The target is a coenzyme Q-binding protein COQ10 START domain-containing protein from Streptomyces.

Target sequence: MPIITTRQTTGESPGRLWASLLDCASIPSYVPEVAEAEILHQDGDRRTTRWAVLLGPAAEVASAGPRLEWVEEDTIDHKRRRIDFRQTEGPLSHCTGHWQIGTDGPLTTVELHIDFKIGIPLMDAMLGPIAERTLRGFTESALARIGERTTSGQAGIAPRSTT

Starting minibinder sequence: NLEKLIKKLRKAFLAFVRSDPKAAAKFARIHGHHGFSGSEADLQAALKQGKIDIEVAIDYILKESGSEKEAERFVTLLIILAEDGVANN

Predicted complex (target, then binder):
């Protein structure tokens, strides 16, 4: 049962980083690995969101490649600056986790925790470690971009010519 | 439909086997109560000689996924993981 925990630090305030996570529909504008993010509906601190992400080579060229798409249910805790999520539609048989904003001395931290299964017994054993590596790479890249955007404060879109 | 899905799954599974022979060897060993119990090198040799019964592996995946829709989602995941493995070579 793979568990991924990714953490990043930033000089940005906890409140501003929290606002970025709450405005998840804007994430695709500055995280190219996230092709789509949409709030389907929200009732107070419960929301349903749809995501489409690009993994591996497709993420590098931001082109039409295989997309991992899912729908999740989020529970938002504004006091703790935490979002718990659970996949309700998607390719994994089980996917739950949380976003958690905290502090490390003068810096703000953001944590993304994912607990997942593929759901085909022999495939969990065979593919689990590989899926873990792939998802970990995605979460590290995405968190770095979220931290950089809030830290820079500028609409500093670096030229996107090539890597 | 089912024929298109089987072609996609076969292609994805063969690509995965080439990108991660150790994981493929575990899969063949688990199903190799039908005669395969070798090392990674033996698996690569068997693949080159066409001795692995890919139809048995495909039938297992289709059966365990439980529906054509779930098998399609699994094929997509398998393609992504195989392409990531090739890109990292």
């Amino acid at each position: 049962m793979p568990i991924i925990t990714t953490r990043q630090t930033t000089g940005e305030s906890p409140g501003r980083l929290w606002a970025s996570l709450l405005d998840c529909a804007s994430i695709p504008s500055y995280v190219p690995e996230v092709a789509e993010a949409e709030i389907l509906h929200q009732d107070g601190d419960r929301r349903t969101t749809r995501w489409a992400v690009l993994l591996g080579p497709a993420a590098e060229v931001a082109s039409a490649g295989p997309r991992l798409e899912w729908v999740e249910e989020d529970t938002i805790d504004h006091k703790r600056r935490r979002i718990d999520f659970r996949q309700t539609e998607g390719p994994l048989s089980h996917c739950t986790g949380h976003w958690q904003i905290g502090t490390d001395g003068p810096l703000t931290t953001v944590e993304l925790h994912i607990d997942f299964k593929i759901g085909i017994p022999l495939m969990d054993a065979m593919l689990g470690p590989i899926a873990e590596r792939t998802l970990r790479g995605f979460t590290e890249s995405a968190l770095a971009r979220i931290g950089e955007r809030t830290t820079s404060g500028q609409a500093g879109i670096a030229p996107r010519s090539t890597t | 439909n089912l024929e298109k899905l089987i072609k996609k799954l076969r292609k994805a599974f063969l690509a995965f086997v080439r990108s991660d022979p150790k994981a493929a060897a575990k899969f063949a060993r688990i199903h190799g109560h039908h005669g395969f119990s070798g090392s990674e090198a033996d698996l690569q040799a068997a693949l080159k000689q066409g001795k692995i019964d890919i139809e048995v592996a495909i039938d297992y995946i289709l059966k365990e996924s439980g529906s054509e829709k779930e098998a399609e989602r699994f094929v997509t995941l398998l393609i992504i993981l195989a392409e990531d493995g090739v890109a990292n070579n």

Every structure and effect described here is a computational prediction, judged at the binding interface rather than measured.

The first mutant is L81Q/A87M, in the binder's fourth helix. The starting design, our initial reference, cannot be placed reliably on the target, so neither old residue has known contacts. The mutant ranks lower. Its placement is also uncertain, which leaves no structural explanation for the loss.

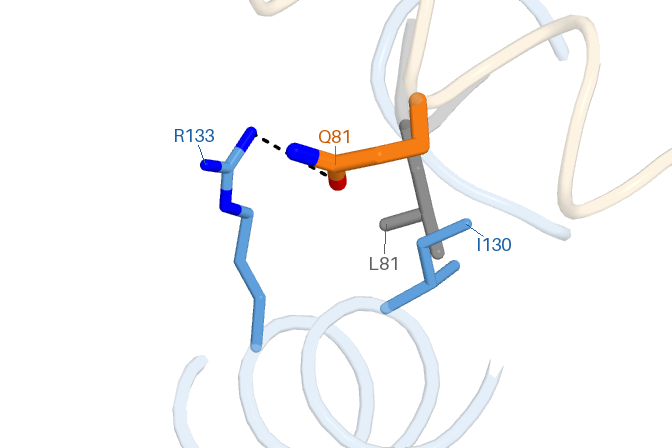
L81Q near target I130 and R133, with the old binder overlaid on the new pose; close-ups show the old side chain in gray, the new in orange and target residues in blue. These views use one predicted model apiece and draw its polar contacts as dashes; the text goes by what most predictions agree on, which may be fewer bonds.

Y60V/R73T replaces an aromatic ring in helix 3 and a positive charge in helix 4, neither with an established partner. Predicted affinity is lower. The model still settles on no convincing arrangement, and we cannot say which mutation is responsible.

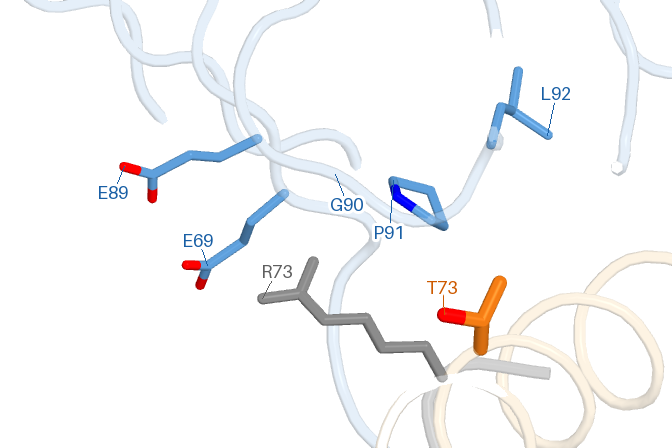
R73T with target E69, E89, G90, P91 and L92.

T76F exchanges a small polar residue in helix 4, its contacts likewise unknown, for a large hydrophobic ring. The modelled interaction gets weaker. Phenylalanine yields no dependable pose either, so the cause remains open.

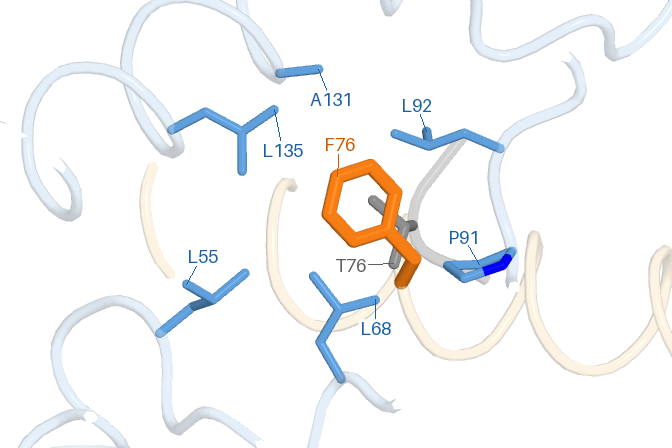
T76F near target L55, L68, P91, L92, A131 and L135, with the old binder overlaid on the new pose.

F16Y/E70D adds a hydroxyl to a ring in helix 1 and shortens an acidic side chain in helix 4. Again, the old residues have no assignable contacts. The result is a large predicted gain, and this mutant becomes the reference. The binder now has a well-defined position: Y16 rests against the target's helical L127 and I130, while D70 hydrogen-bonds to the backbone of target G90 in a loop. Hydrophobic packing and a directional bond at separate sites may together fix the orientation, but neither mutation can be credited alone.

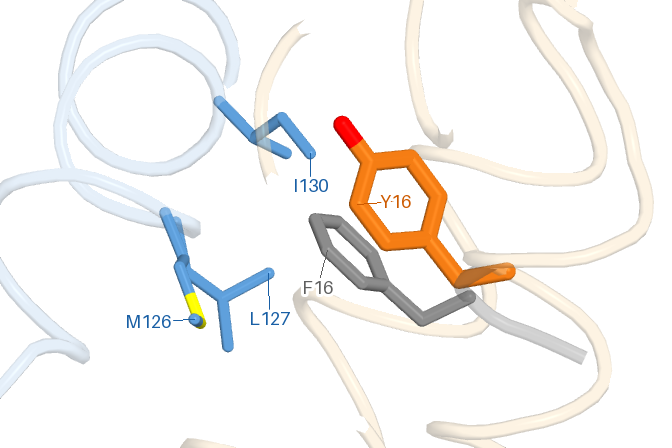
F16Y with target M126, L127 and I130.

F13Y/L78K alters two binder residues that share a partner. F13, in helix 1, lies against target M123 and M126, and L78, in helix 4, also meets M123. The mutant ranks far lower, and the reliable pose disappears. Burying a hydroxyl or a charge among methionines costs hydration with little in return, so either mutation could be at fault.

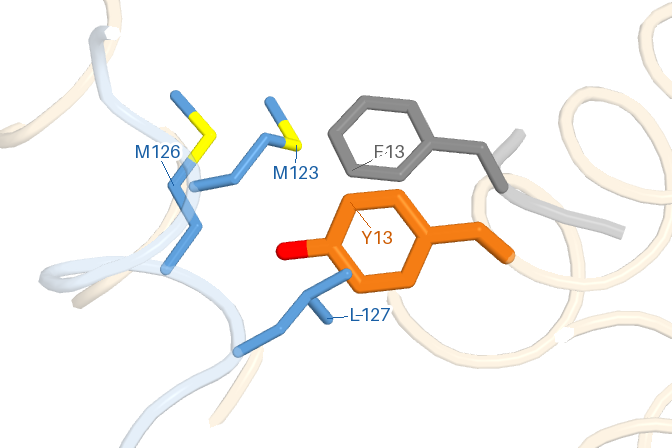
F13Y near target M123, M126 and L127, with the mutant overlaid on the earlier design's pose.

F74R puts arginine in place of a helix 4 ring that contacts the target's loop residues P91, L92, I118 and I120. Predicted affinity is higher, and the mutation is carried forward. R74 keeps P91 and I120 but gives up L92 and I118, and binder H31 loses its contact with target L122. The contacts therefore do not explain the gain. Possibly arginine suits a partly exposed site, since its hydrocarbon stem can pack while its charged tip stays in water.

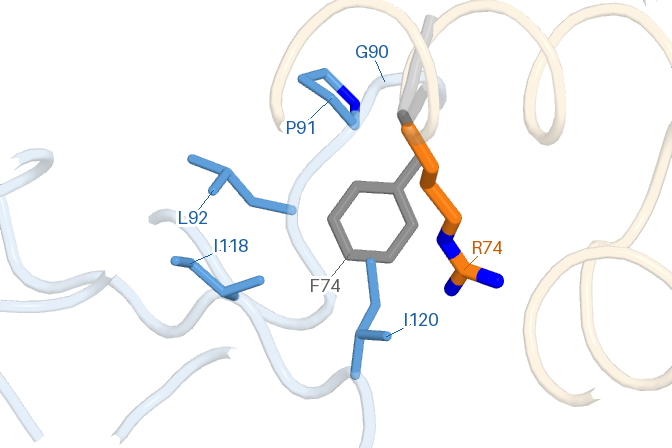
F74R with target G90, P91, L92, I118 and I120.

K26A/V56M changes two peripheral residues. K26, in helix 2, grazes target A125, M126 and P129, and V56, in helix 3, just reaches target P121. The ranking hardly moves, and the reference stays. Neither new side chain holds a lasting contact, suggesting that those glancing touches contribute little.

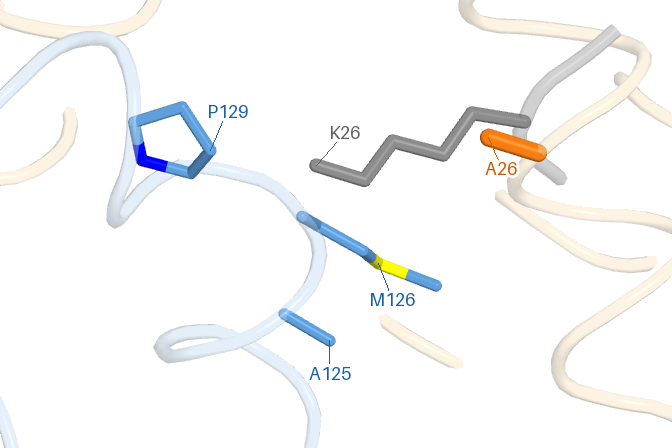
K26A with target A125, M126 and P129.

D84A removes a helix 4 carboxylate that sits against target P57 and I130 and hydrogen-bonds to T134. Predicted affinity is essentially unchanged, so D84 remains. Alanine only brushes I130 and T134, while binder L77 picks up a contact with target L92. That packing may compensate, or the hydrogen bond may be worth little more than the bonds to water it replaces.

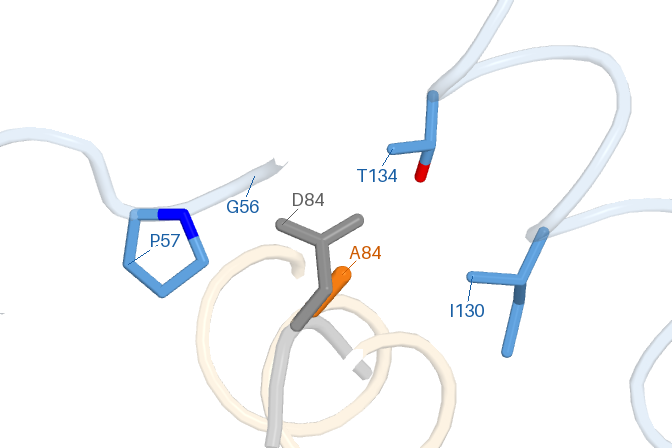
D84A with target G56, P57, I130 and T134.

R73V/R74M replaces neighboring arginines in helix 4. R73 forms salt bridges with target E69 and E89 and packs against E69, G90 and P91, while R74 leans on P91 and I120. The modelled interaction gets much weaker. M74 preserves the packing at its position, but V73 merely skims target R67. Binder D70 also loses its hydrogen bond, and L78 parts from target L127. A new bond from Y16 to the backbone of target M126 does not make up for this. The lost salt bridges are the likeliest cause, although the double mutation cannot isolate them.

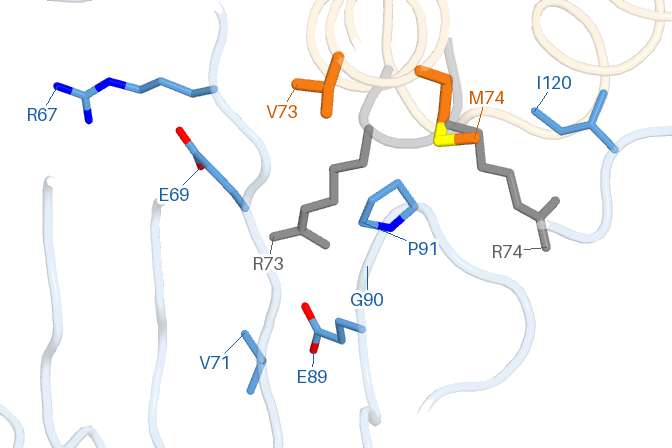
R73V/R74M with target R67, E69, V71, E89, G90, P91 and I120.

K4A trims a helix 1 lysine that has no persistent contact with the target. There is no appreciable predicted gain or loss, and K4 is retained. Alanine stays clear of the target too. Elsewhere, binder K26 settles against target A125 and M126, and binder H31 gains the L122 contact that D53 loses. Such contacts can apparently shuffle with little net effect.

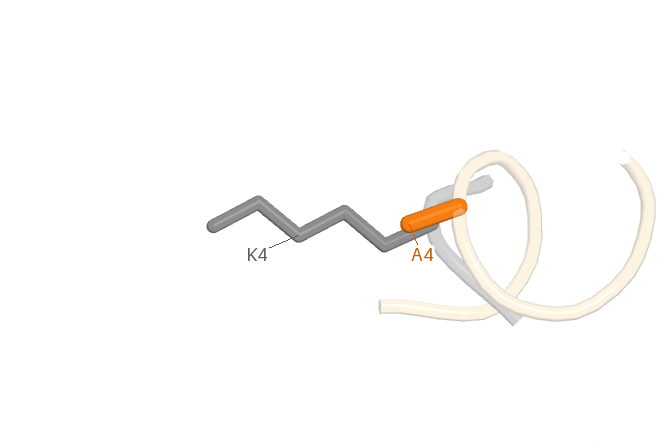
K4A, with no target residue near enough to draw.

K26R keeps the positive charge on the residue that lightly touches target A125, M126 and P129. The mutant ranks about level with the reference and is not adopted. Arginine makes the same faint contacts. Together with the earlier alanine, this suggests a tolerant position with no charged partner to reward a basic residue.

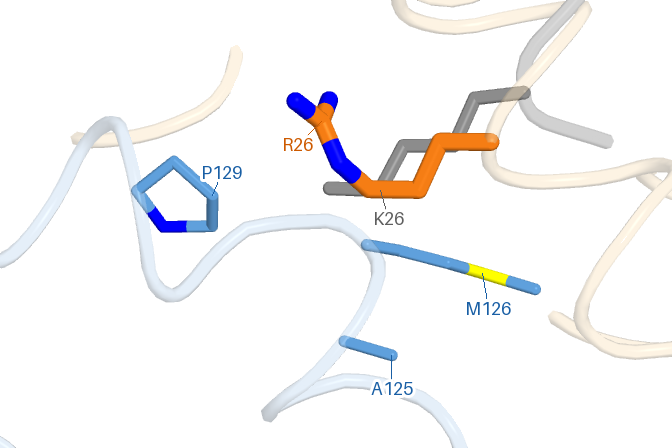
K26R with target A125, M126 and P129.

D70N neutralizes the binder aspartate that bonds to the backbone of target G90 while lying near the like charge of target E89. The modelled interaction is about as strong as before, so D70 stays. Asparagine keeps the hydrogen bond and removes the like-charge pairing. It seems that the negative charge is neither necessary nor very costly here.

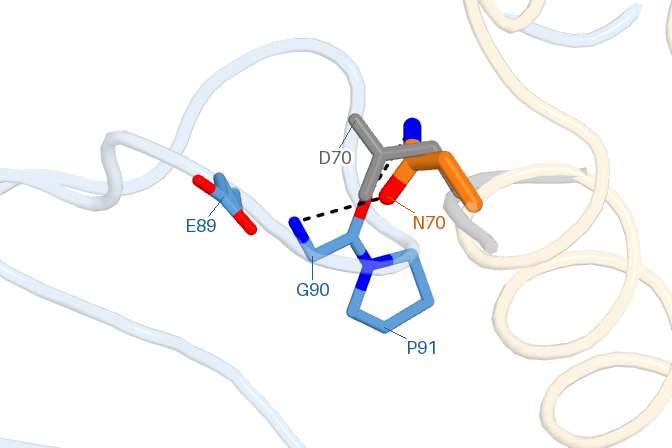
D70N with target E89, G90 and P91.

G35H adds a side chain to a binder loop, where glycine makes no sustained target contact. This brings a predicted gain, and the mutant becomes the reference. H35 has no stable contact with the target either, so the interface offers no direct explanation. Histidine allows fewer backbone conformations than glycine and might help by restraining the loop.

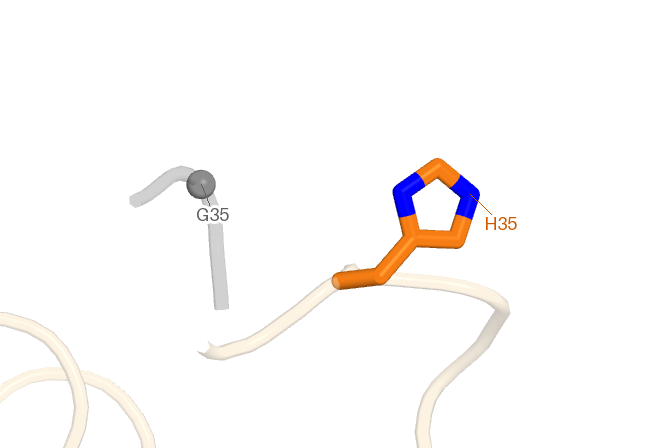
G35H, with the old binder overlaid on the new pose and no target residue near enough to draw.

I30V shortens by one carbon a helix 2 residue that nestles against target A125 and M126. Predicted affinity is lower. Valine holds neither contact. Although its chemistry is very similar, it probably lacks the reach to meet the target helix.

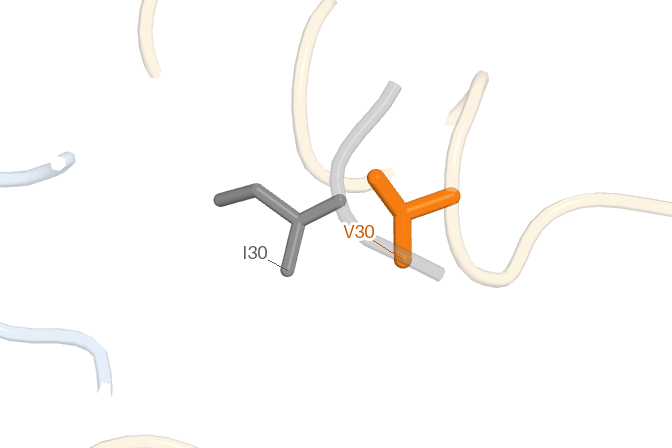
I30V, with the old binder overlaid on the new pose and no target residue near enough to draw.

I54Y introduces a larger, more polar side chain in helix 3, where isoleucine packs against target M123. The mutant ranks lower. Y54 finds no lasting partner, and binder I30 also loses target M126. The ring may fit poorly in the isoleucine's space and disturb nearby packing.

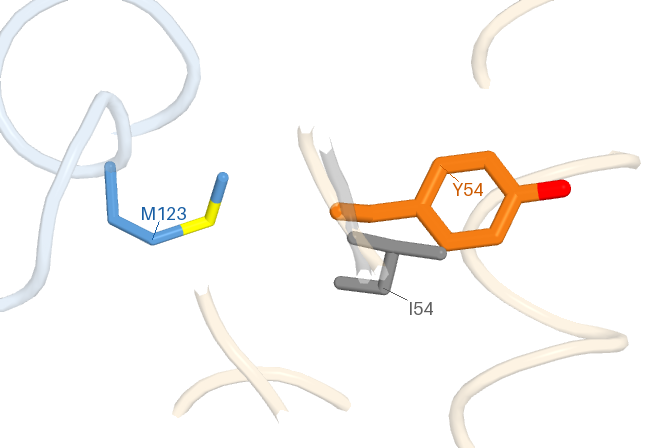
I54Y with target M123.

The best design overall carries F16Y/G35H/E70D/F74R. It ranks far higher than the starting design, and its interface is predicted with confidence.

Final minibinder sequence: NLEKLIKKLRKAFLAYVRSDPKAAAKFARIHGHHHFSGSEADLQAALKQGKIDIEVAIDYILKESGSEKDAERRVTLLIILAEDGVANN

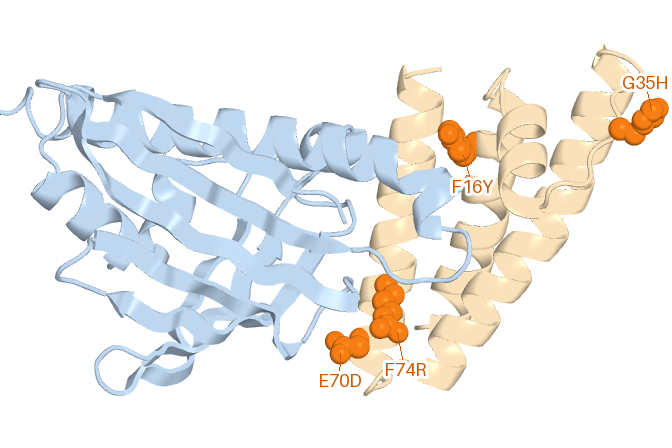
The final complex, with the target in pale blue, the binder in pale orange and the side chains that differ from the start as orange spheres.

The predictions favor a binder that wraps the target's hydrophobic stretch from I120 to A131 in closely fitting, largely nonpolar side chains. Binder F13, I54, A57 and L78 surround target M123, while F13, F27 and I30 cover M126. Binder Y16 and L81 meet target L127 and I130, and Y60 and I61 meet I120. Size appears to matter as much as hydrophobicity, with isoleucine preferred over valine at binder position 30 and over tyrosine at 54.

Beside this patch, the models favor a long, positively charged residue at binder position 73, pairing with target E69 and E89, supported by binder K69 pairing with target E69. Position 74 does better with arginine than phenylalanine, and position 70 accepts aspartate or asparagine as a partner for the backbone of target G90. Histidine is preferred over glycine at binder position 35, for reasons the contacts do not reveal. Binder positions 4, 26, 56 and 84 tolerate the substitutions tried, even though D84 bonds to target T134 and, in the final model, pairs with R133.

Above all, the predictions argue against making binder positions 13 and 78 more polar together, and against stripping the positive charges from 73 and 74 together. Each of these double mutations brings a large predicted loss.